The target is a Rieske (2Fe-2S) iron-sulfur domain protein from Deinococci: MTENLIDVGAASDFPDNTMHPLELAGRSVLLVHQGGRFYALENRCTHKAYPLHTGELLEGAVKCEWHGAKFNLETGKPTLPAVKKVRLYDVRVQDGRVLVAIQEA

The starting binder is an antibody Fv: VH: EVQLVQSGAEVKKPGSSVKVSCKASGGTFEGDARSWVRQAPGQGLEWMGVILLIYGTRNYAQKFQGRVTITADESTSTAYMELSSLRSEDTAVYYCARMEDPIDDSFSWGQGTLVTVSS VL: NFMLTQPHSVSESPGKTVTISCTRSSGSFDPKDGQWYQQRPGSAPTTVIYEGKKAGSGVPDRFSGSIDSSSNSASLTISGLKTEDEADYYCQSWDSSDGHWVFGGGTKLTVL

The two are predicted to dock like this:
Amino acid sequence: MTENLIDVGAASDFPDNTMHPLELAGRSVLLVHQGGRFYALENRCTHKAYPLHTGELLEGAVKCEWHGAKFNLETGKPTLPAVKKVRLYDVRVQDGRVLVAIQEA
Amino acid sequence: EVQLVQSGAEVKKPGSSVKVSCKASGGTFEGDARSWVRQAPGQGLEWMGVILLIYGTRNYAQKFQGRVTITADESTSTAYMELSSLRSEDTAVYYCARMEDPIDDSFSWGQGTLVTVSS
Amino acid sequence: NFMLTQPHSVSESPGKTVTISCTRSSGSFDPKDGQWYQQRPGSAPTTVIYEGKKAGSGVPDRFSGSIDSSSNSASLTISGLKTEDEADYYCQSWDSSDGHWVFGGGTKLTVL
Repeated sequence: MTENLIDVGAASDFPDNTMHPLELAGRSVLLVHQGGRFYALENRCTHKAYPLHTGELLEGAVKCEWHGAKFNLETGKPTLPAVKKVRLYDVRVQDGRVLVAIQEA
Repeated sequence: EVQLVQSGAEVKKPGSSVKVSCKASGGTFEGDARSWVRQAPGQGLEWMGVILLIYGTRNYAQKFQGRVTITADESTSTAYMELSSLRSEDTAVYYCARMEDPIDDSFSWGQGTLVTVSS
Repeated sequence: NFMLTQPHSVSESPGKTVTISCTRSSGSFDPKDGQWYQQRPGSAPTTVIYEGKKAGSGVPDRFSGSIDSSSNSASLTISGLKTEDEADYYCQSWDSSDGHWVFGGGTKLTVL
């Protein structure tokens, strides 16, 4: 498996407690900065494929706007009505830059 | 095509507990949300709670909070519902249901288990 | 947190059309949300409508669902009514605030 590290910008460009939709290597990714940590998840609710960036950032989770499914930022685990976790991507901060790991098949 | 088979009917005394099983056949465990719904004689359907089998996530209707416990055995694709401190008004048919989301957002139902609570 | 209100009973003659209502007490019905279940005596429920208007597997075309946002209600319509349609019918919707499924009180359909 090939891992592509993608530089998405300076860490200072992403304020704490914000969400940022990104297009990375053909994938719709949601970058989240919360509590001094970065998370990256697929920007698509597993219930009905609704974009997650239009939803609400909660403590430790993103809530889908449409039917209220929540996804844990650390594990991707859902709440109803979603029944499948959302994909997560590794995020690294190096030299003040945010890097997102996208795996190619 | 997933079939849900529940344990058999039970007769219980007030104050006791009942544990009903629900085994899925022909499906996968991933994405499996198993709900429990009951129906008292002559009454409507009442949602009790759910478990996401692979994740262990549970949610219970407020009315049953503190009396219901929903568990699962992943190795057998079996969910369990235990209701404690039984009363006569808990006499009902207890259904398990599997949500078939994301395909069609509807319940696929087990055959039901009659639980009779009498002294 | 809301309730779904259905008429307790409806009746109609074979060959006619009947509509069963389901009114949501608070929050809006999503046009692509809600299920209808048919339950014959002694049997488990089966899906007749899902996602507001999609027919369940094997369900005749004479069953249809709709949402009316002005009355905040879902409707199940059965045309060409047959005696085998005599059953209890339940609507269902999702409560996103509490994370619960909610059922309507049920409607007994009698075919006379």

The site is mostly loops, where the target's Trp66, His67, Leu80, Pro81 and Val83 offer packing surface among lysines 48, 77, 84 and 85. Numbering runs sequentially along each chain, and the parent sequence is always the best design so far. Every structure and binding effect here is a computed estimate, plausible but unmeasured.

Q: Heavy-chain Gly31 and Asp101 graze target Val83, while light-chain Asp30 hydrogen-bonds to target Trp66. Does binding get worse or better with Gly31 to Trp, Asp101 to Gln and Asp30 to Phe?

A: Neither, by prediction, so the parent sequence stays. Trp31 lies against target Val83 and Lys84, and Phe30 meets Trp66 without the hydrogen bond. Gains and losses may cancel.

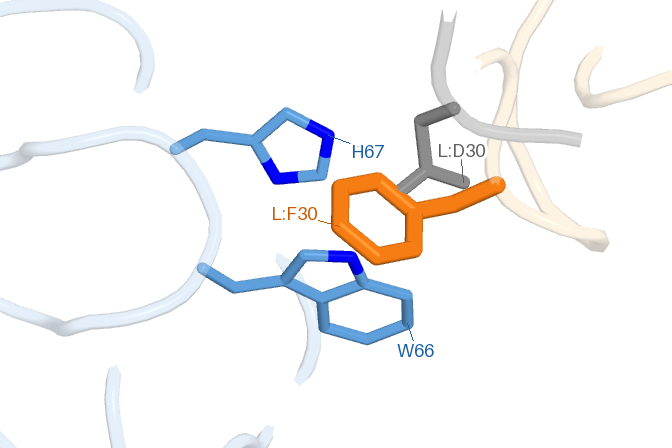
Light-chain Asp30 (gray) to Phe (orange), with target Trp66 and His67 (blue). Here and below, any dashes link polar atoms that lie close in one sampled model; the text counts only contacts that most of the models share.

Q: Light-chain Trp94, in CDR-L3, covers target His67, Leu80 and Pro81 and hydrogen-bonds to the His67 backbone. Would you expect Trp94 to Met to loosen the hold?

A: No, the predicted hold is about unchanged, and Trp stays. Met touches target His47, His67 and Pro81, so a flexible hydrophobic chain can apparently stand in for the ring.

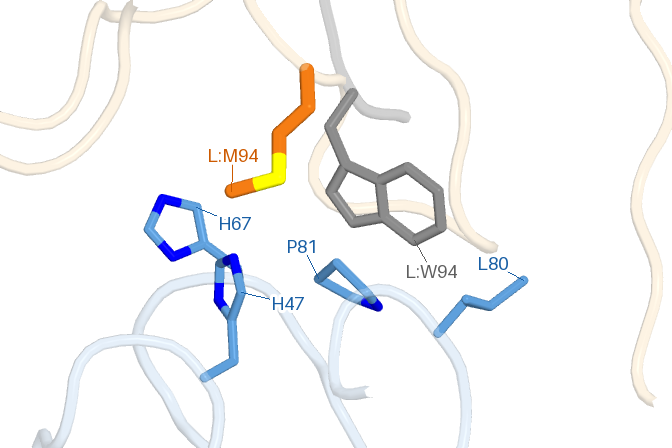
Light-chain Trp94 to Met, with target His47, His67, Leu80 and Pro81.

Q: Heavy-chain Tyr55, in CDR-H2, rests on target Lys77, Pro78 and Lys85. How does Tyr55 to Gln, with heavy-chain Asp101 to Asn and light-chain Trp94 to Leu, change binding?

A: It erodes predicted binding and is dropped. The mutant cannot be placed reliably on the target. Losing two aromatic rings together may be the cause.

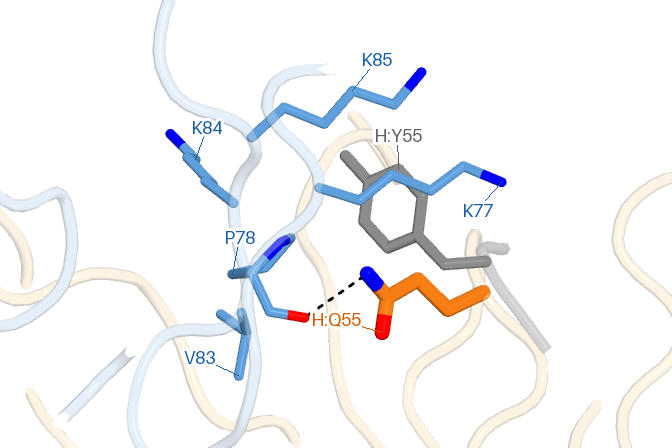
Heavy-chain Tyr55 to Gln, with target Lys77, Pro78 and Lys85.

Q: Heavy-chain Asp105, in CDR-H3, hydrogen-bonds to target His47 and forms a salt bridge with Lys48. Would the Asp105 to Arg mutant bind more weakly or more strongly?

A: The prediction is roughly equal, and Asp stays. Arg finds no lasting partner, but the binder shifts and heavy-chain Asp101 takes over the salt bridge, which probably compensates.

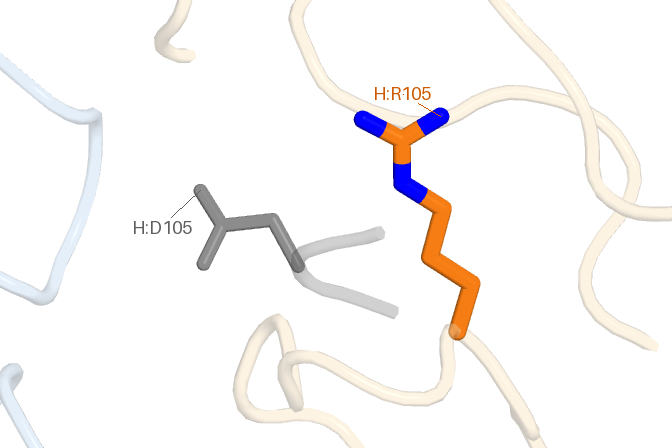
Heavy-chain Asp105 to Arg, with the old binder laid onto the new pose.

Q: Heavy-chain Tyr55 also hydrogen-bonds to the backbone of target Lys85, and light-chain Asp33 skims target His67. Is binding worse or better with Tyr55 to Asp and Asp33 to Leu?

A: Most likely neither, the model says, and neither change is kept. Asp55 hardly reaches the target, but Leu33 settles against His67 and heavy-chain Ile54 against Lys85, perhaps making up the loss.

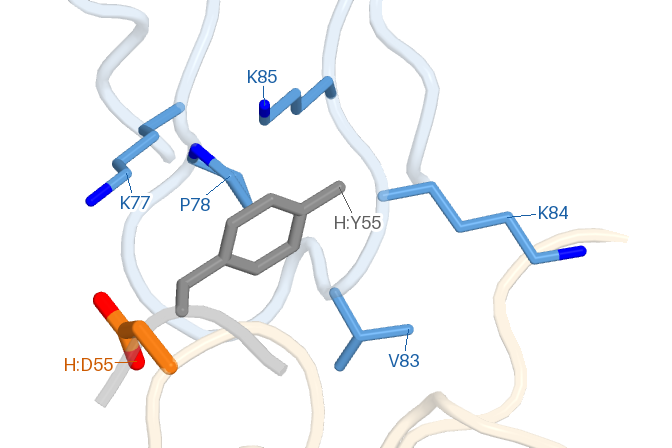
Heavy-chain Tyr55 to Asp, with target Lys77, Pro78 and Lys85.

Q: Heavy-chain Gly31, in CDR-H1, brushes target Val83 and Lys84, and heavy-chain Asp101 brushes Val83. Would Gly31 to Glu with Asp101 to Gly loosen the hold?

A: No, the predicted hold tightens, and this becomes the parent sequence. Glu31 lies along target Lys84 and hydrogen-bonds to the Lys85 backbone, while Gly101 has no stable contact. An acid plausibly suits these lysines, though either change could contribute.

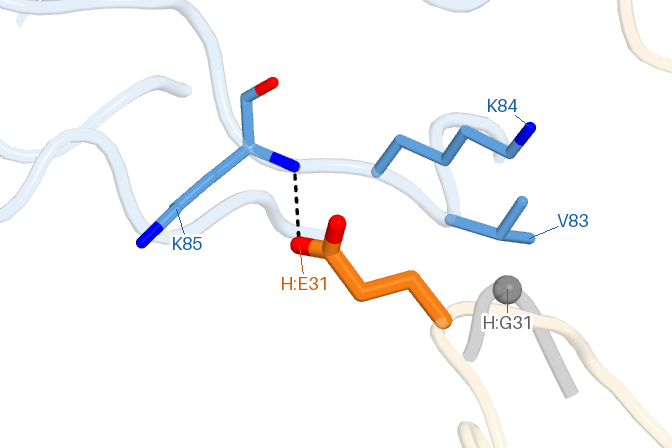
Heavy-chain Gly31 to Glu, with target Val83, Lys84 and Lys85.

Q: Now heavy-chain Tyr55 touches target Lys77 and Pro78, heavy-chain Glu100 grazes target Val83, and light-chain Asp30 hydrogen-bonds to target His67. What do Tyr55 to Ile, Glu100 to Tyr and Asp30 to Phe do to binding?

A: They erode it in the model and are discarded. No trustworthy arrangement emerges, so contacts cannot tell us why.

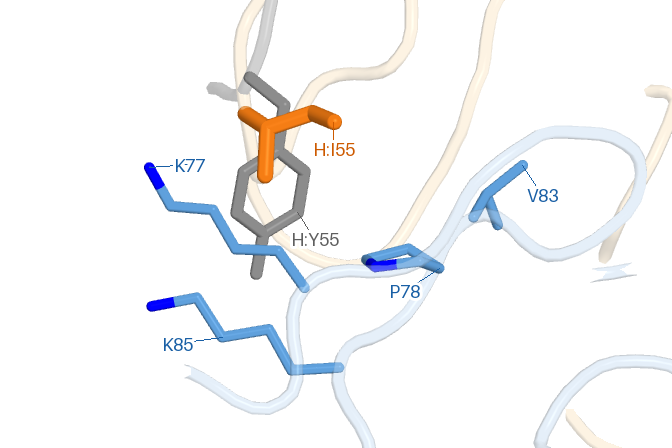
Heavy-chain Tyr55 to Ile, with target Lys77 and Pro78.

Q: Heavy-chain Asp32 skims target Val83, light-chain Lys32 leans on target Lys48, and light-chain Trp94 still covers its patch. With Asp32 to Val, Lys32 to Gln and Trp94 to Ile, is binding weaker or stronger?

A: Far weaker, by prediction, so the parent sequence stands. The placement is uncertain. Branched side chains may fit position 94 less well than Trp or Met, but neither Ile nor Leu is tested alone.

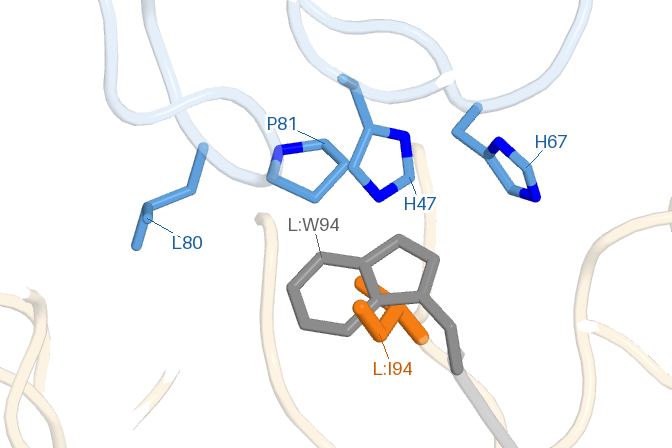
Light-chain Trp94 to Ile, with target His67, Leu80 and Pro81.

Q: Heavy-chain Thr57, in CDR-H2, only just reaches target Lys77. Can you tell me whether binding gets worse or better with Thr57 to Arg?

A: Worse, according to the model, and Thr stays. There is no dependable pose to inspect, but a positive charge beside Lys77 could be repelled.

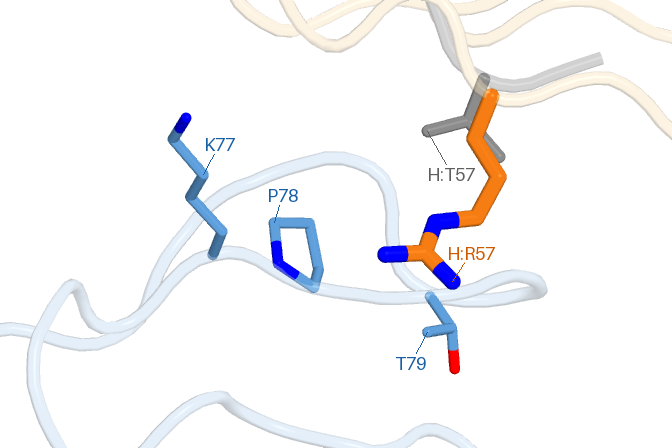
Heavy-chain Thr57 to Arg, with target Lys77, Pro78 and Thr79.

Q: Light-chain Lys32, in CDR-L1, lies against target Lys48. Would you expect Lys32 to Tyr to loosen the hold?

A: No, the computed hold is much the same, and Lys stays. Tyr only grazes target Lys48 and Tyr50, suggesting that the original contact contributes little here.

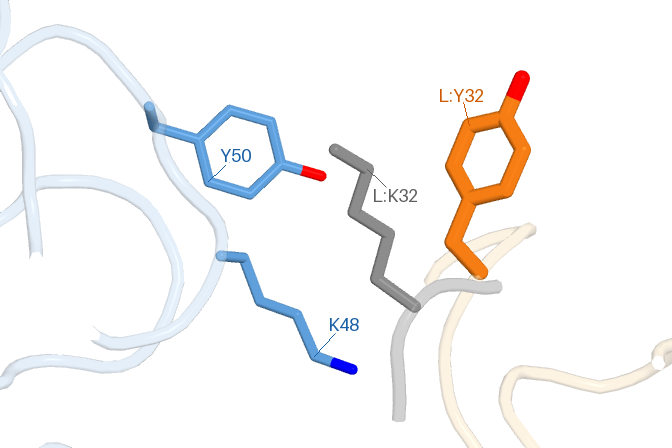
Light-chain Lys32 to Tyr, with target Lys48 and Tyr50.

Q: Heavy-chain Glu31 engages target Lys84 and the Lys85 backbone. How does Glu31 to Leu change binding?

A: It sharply erodes predicted binding, so Glu stays. The mutant has no convincing placement. Leu offers neither charge nor a side-chain hydrogen bond. Gly and Trp are tolerated in earlier designs, so the acid may matter especially in this parent sequence.

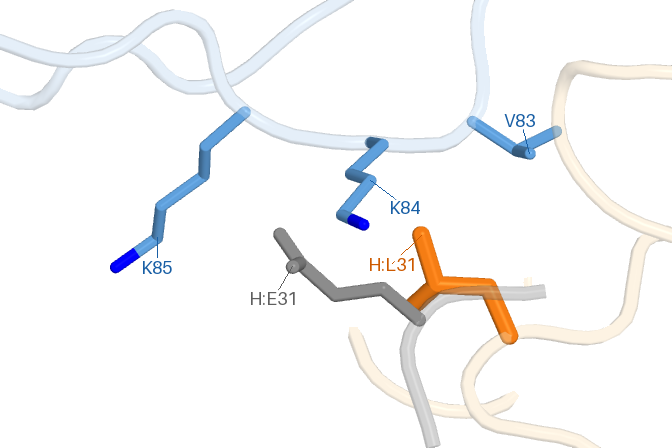
Heavy-chain Glu31 to Leu, with target Val83, Lys84 and Lys85.

Q: Light-chain Asp30, in CDR-L1, touches and hydrogen-bonds to target His67. Would the Asp30 to Met mutant bind more weakly than the parent sequence, or more strongly?

A: Far more strongly, the model predicts, and it becomes the parent sequence. Met nestles against target Trp66 and His67. Light-chain Pro31 and Lys32 also close onto Trp66, and the Pro31 backbone hydrogen-bonds to His67. A flexible nonpolar chain probably lets the loop settle around the indole ring. Phe shows no such gain, though it comes only with other changes.

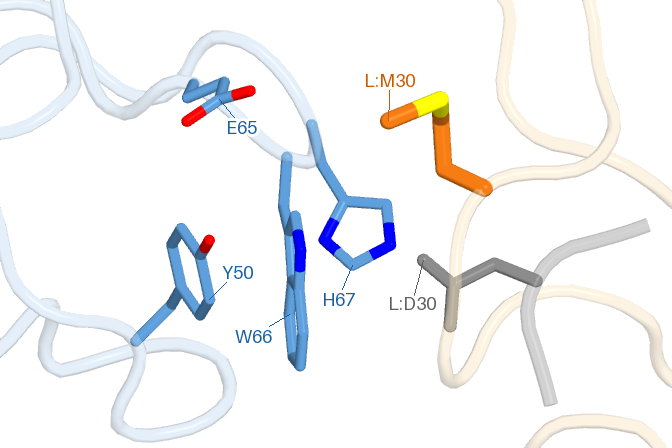
Light-chain Asp30 to Met, with target Trp66 and His67.

Q: Heavy-chain Leu52 sits on target Leu80 and Val83, and heavy-chain Tyr55 on target Lys77 and Pro78. Does binding get worse or better with Leu52 to Lys and Tyr55 to Phe?

A: Much worse, by prediction, and both are dropped. The complex is too uncertain to read. Since position 55 can tolerate even Asp, the likelier culprit is a charge forced onto the hydrophobic patch.

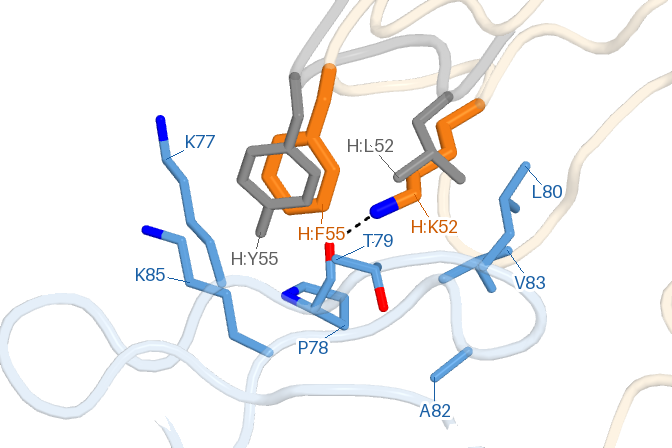
Heavy-chain Leu52 to Lys and Tyr55 to Phe, with target Lys77, Pro78, Leu80 and Val83.

Q: Heavy-chain Tyr55 keeps those contacts, heavy-chain Pro102 meets target Lys84, and light-chain Gly99 has no regular partner. Would Tyr55 to Asn, Pro102 to Gly and Gly99 to Gln loosen the hold?

A: No, the modelled hold tightens, and all three enter the parent sequence. Each new residue touches the target only lightly, but heavy-chain Ile54 now rests on target Lys77, Pro78 and Lys85. The gain may come from loop rearrangement, with no single change shown to be responsible.

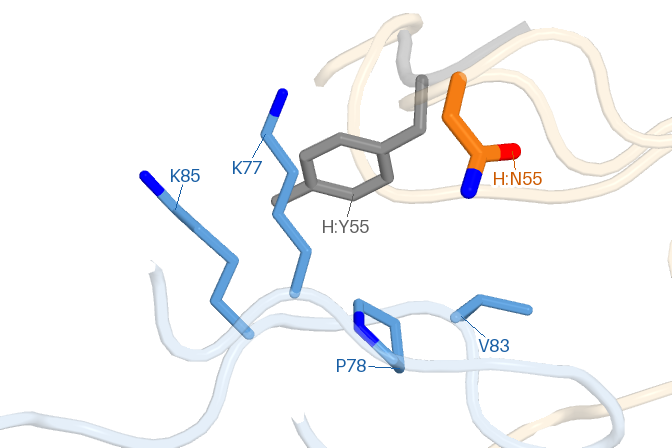
Heavy-chain Tyr55 to Asn, with target Lys77, Pro78 and Lys85.

Q: Heavy-chain Glu31 contacts target Lys84, heavy-chain Ile103 contacts target Arg44, Thr46 and Ala49, and light-chain Asp33 skims target His67. How do Glu31 to Ser, Ile103 to Met and Asp33 to Asn change binding?

A: They greatly erode predicted binding and are discarded. Ser31 lets go of Lys84, and Met103 moves to target Lys48 and Ala49. Asn33 meets His67, but light-chain Trp94 and Ser96 lose contacts there. These scattered losses probably outweigh the gains.

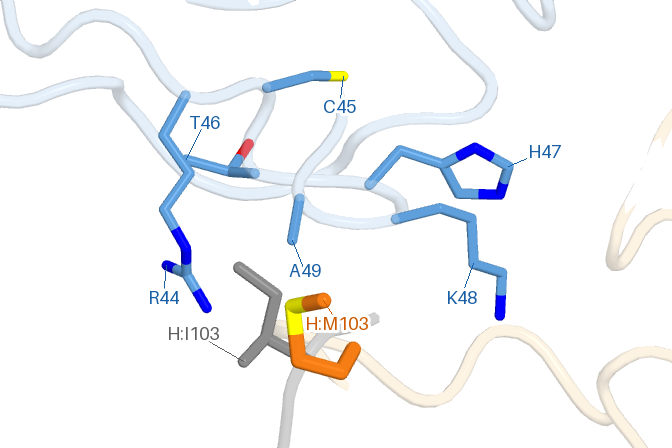
Heavy-chain Ile103 to Met, with target Arg44, Thr46, Lys48 and Ala49.

The best design carries heavy-chain Glu31, Asn55, Gly101 and Gly102 with light-chain Met30 and Gln99: VH: EVQLVQSGAEVKKPGSSVKVSCKASGGTFEEDARSWVRQAPGQGLEWMGVILLINGTRNYAQKFQGRVTITADESTSTAYMELSSLRSEDTAVYYCARMEGGIDDSFSWGQGTLVTVSS VL: NFMLTQPHSVSESPGKTVTISCTRSSGSFMPKDGQWYQQRPGSAPTTVIYEGKKAGSGVPDRFSGSIDSSSNSASLTISGLKTEDEADYYCQSWDSSDQHWVFGGGTKLTVL

It is predicted to bind far better than the start, with moderate confidence in its interface.

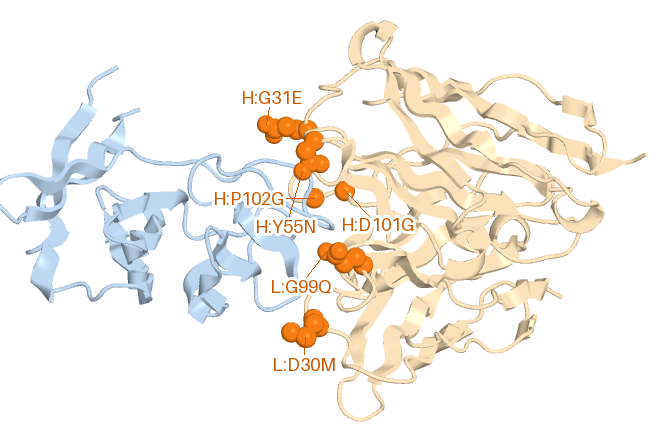
The final complex, with the target pale blue, the binder pale orange and the changed side chains as orange spheres.

So what does this target want? Most clearly, the predictions favor a flexible hydrophobic side chain at light-chain 30, against target Trp66, and an acid at heavy-chain 31, beside target Lys84. They also appear to favor nonpolar cover for target Leu80, Pro81 and Val83, supplied by heavy-chain Val50 and Leu52 and light-chain Trp94. Heavy-chain Ile54 and Ile103 extend the packing, while heavy-chain Asp104 and light-chain Glu51 form salt bridges with target Lys84 and Lys48, respectively. Heavy-chain 55 need not be aromatic.

The predictions disfavor Arg at heavy-chain 57 and giving up heavy-chain Glu31. Less certainly, because the changes come in combination, they warn against a charge at heavy-chain 52 and branched side chains at light-chain 94.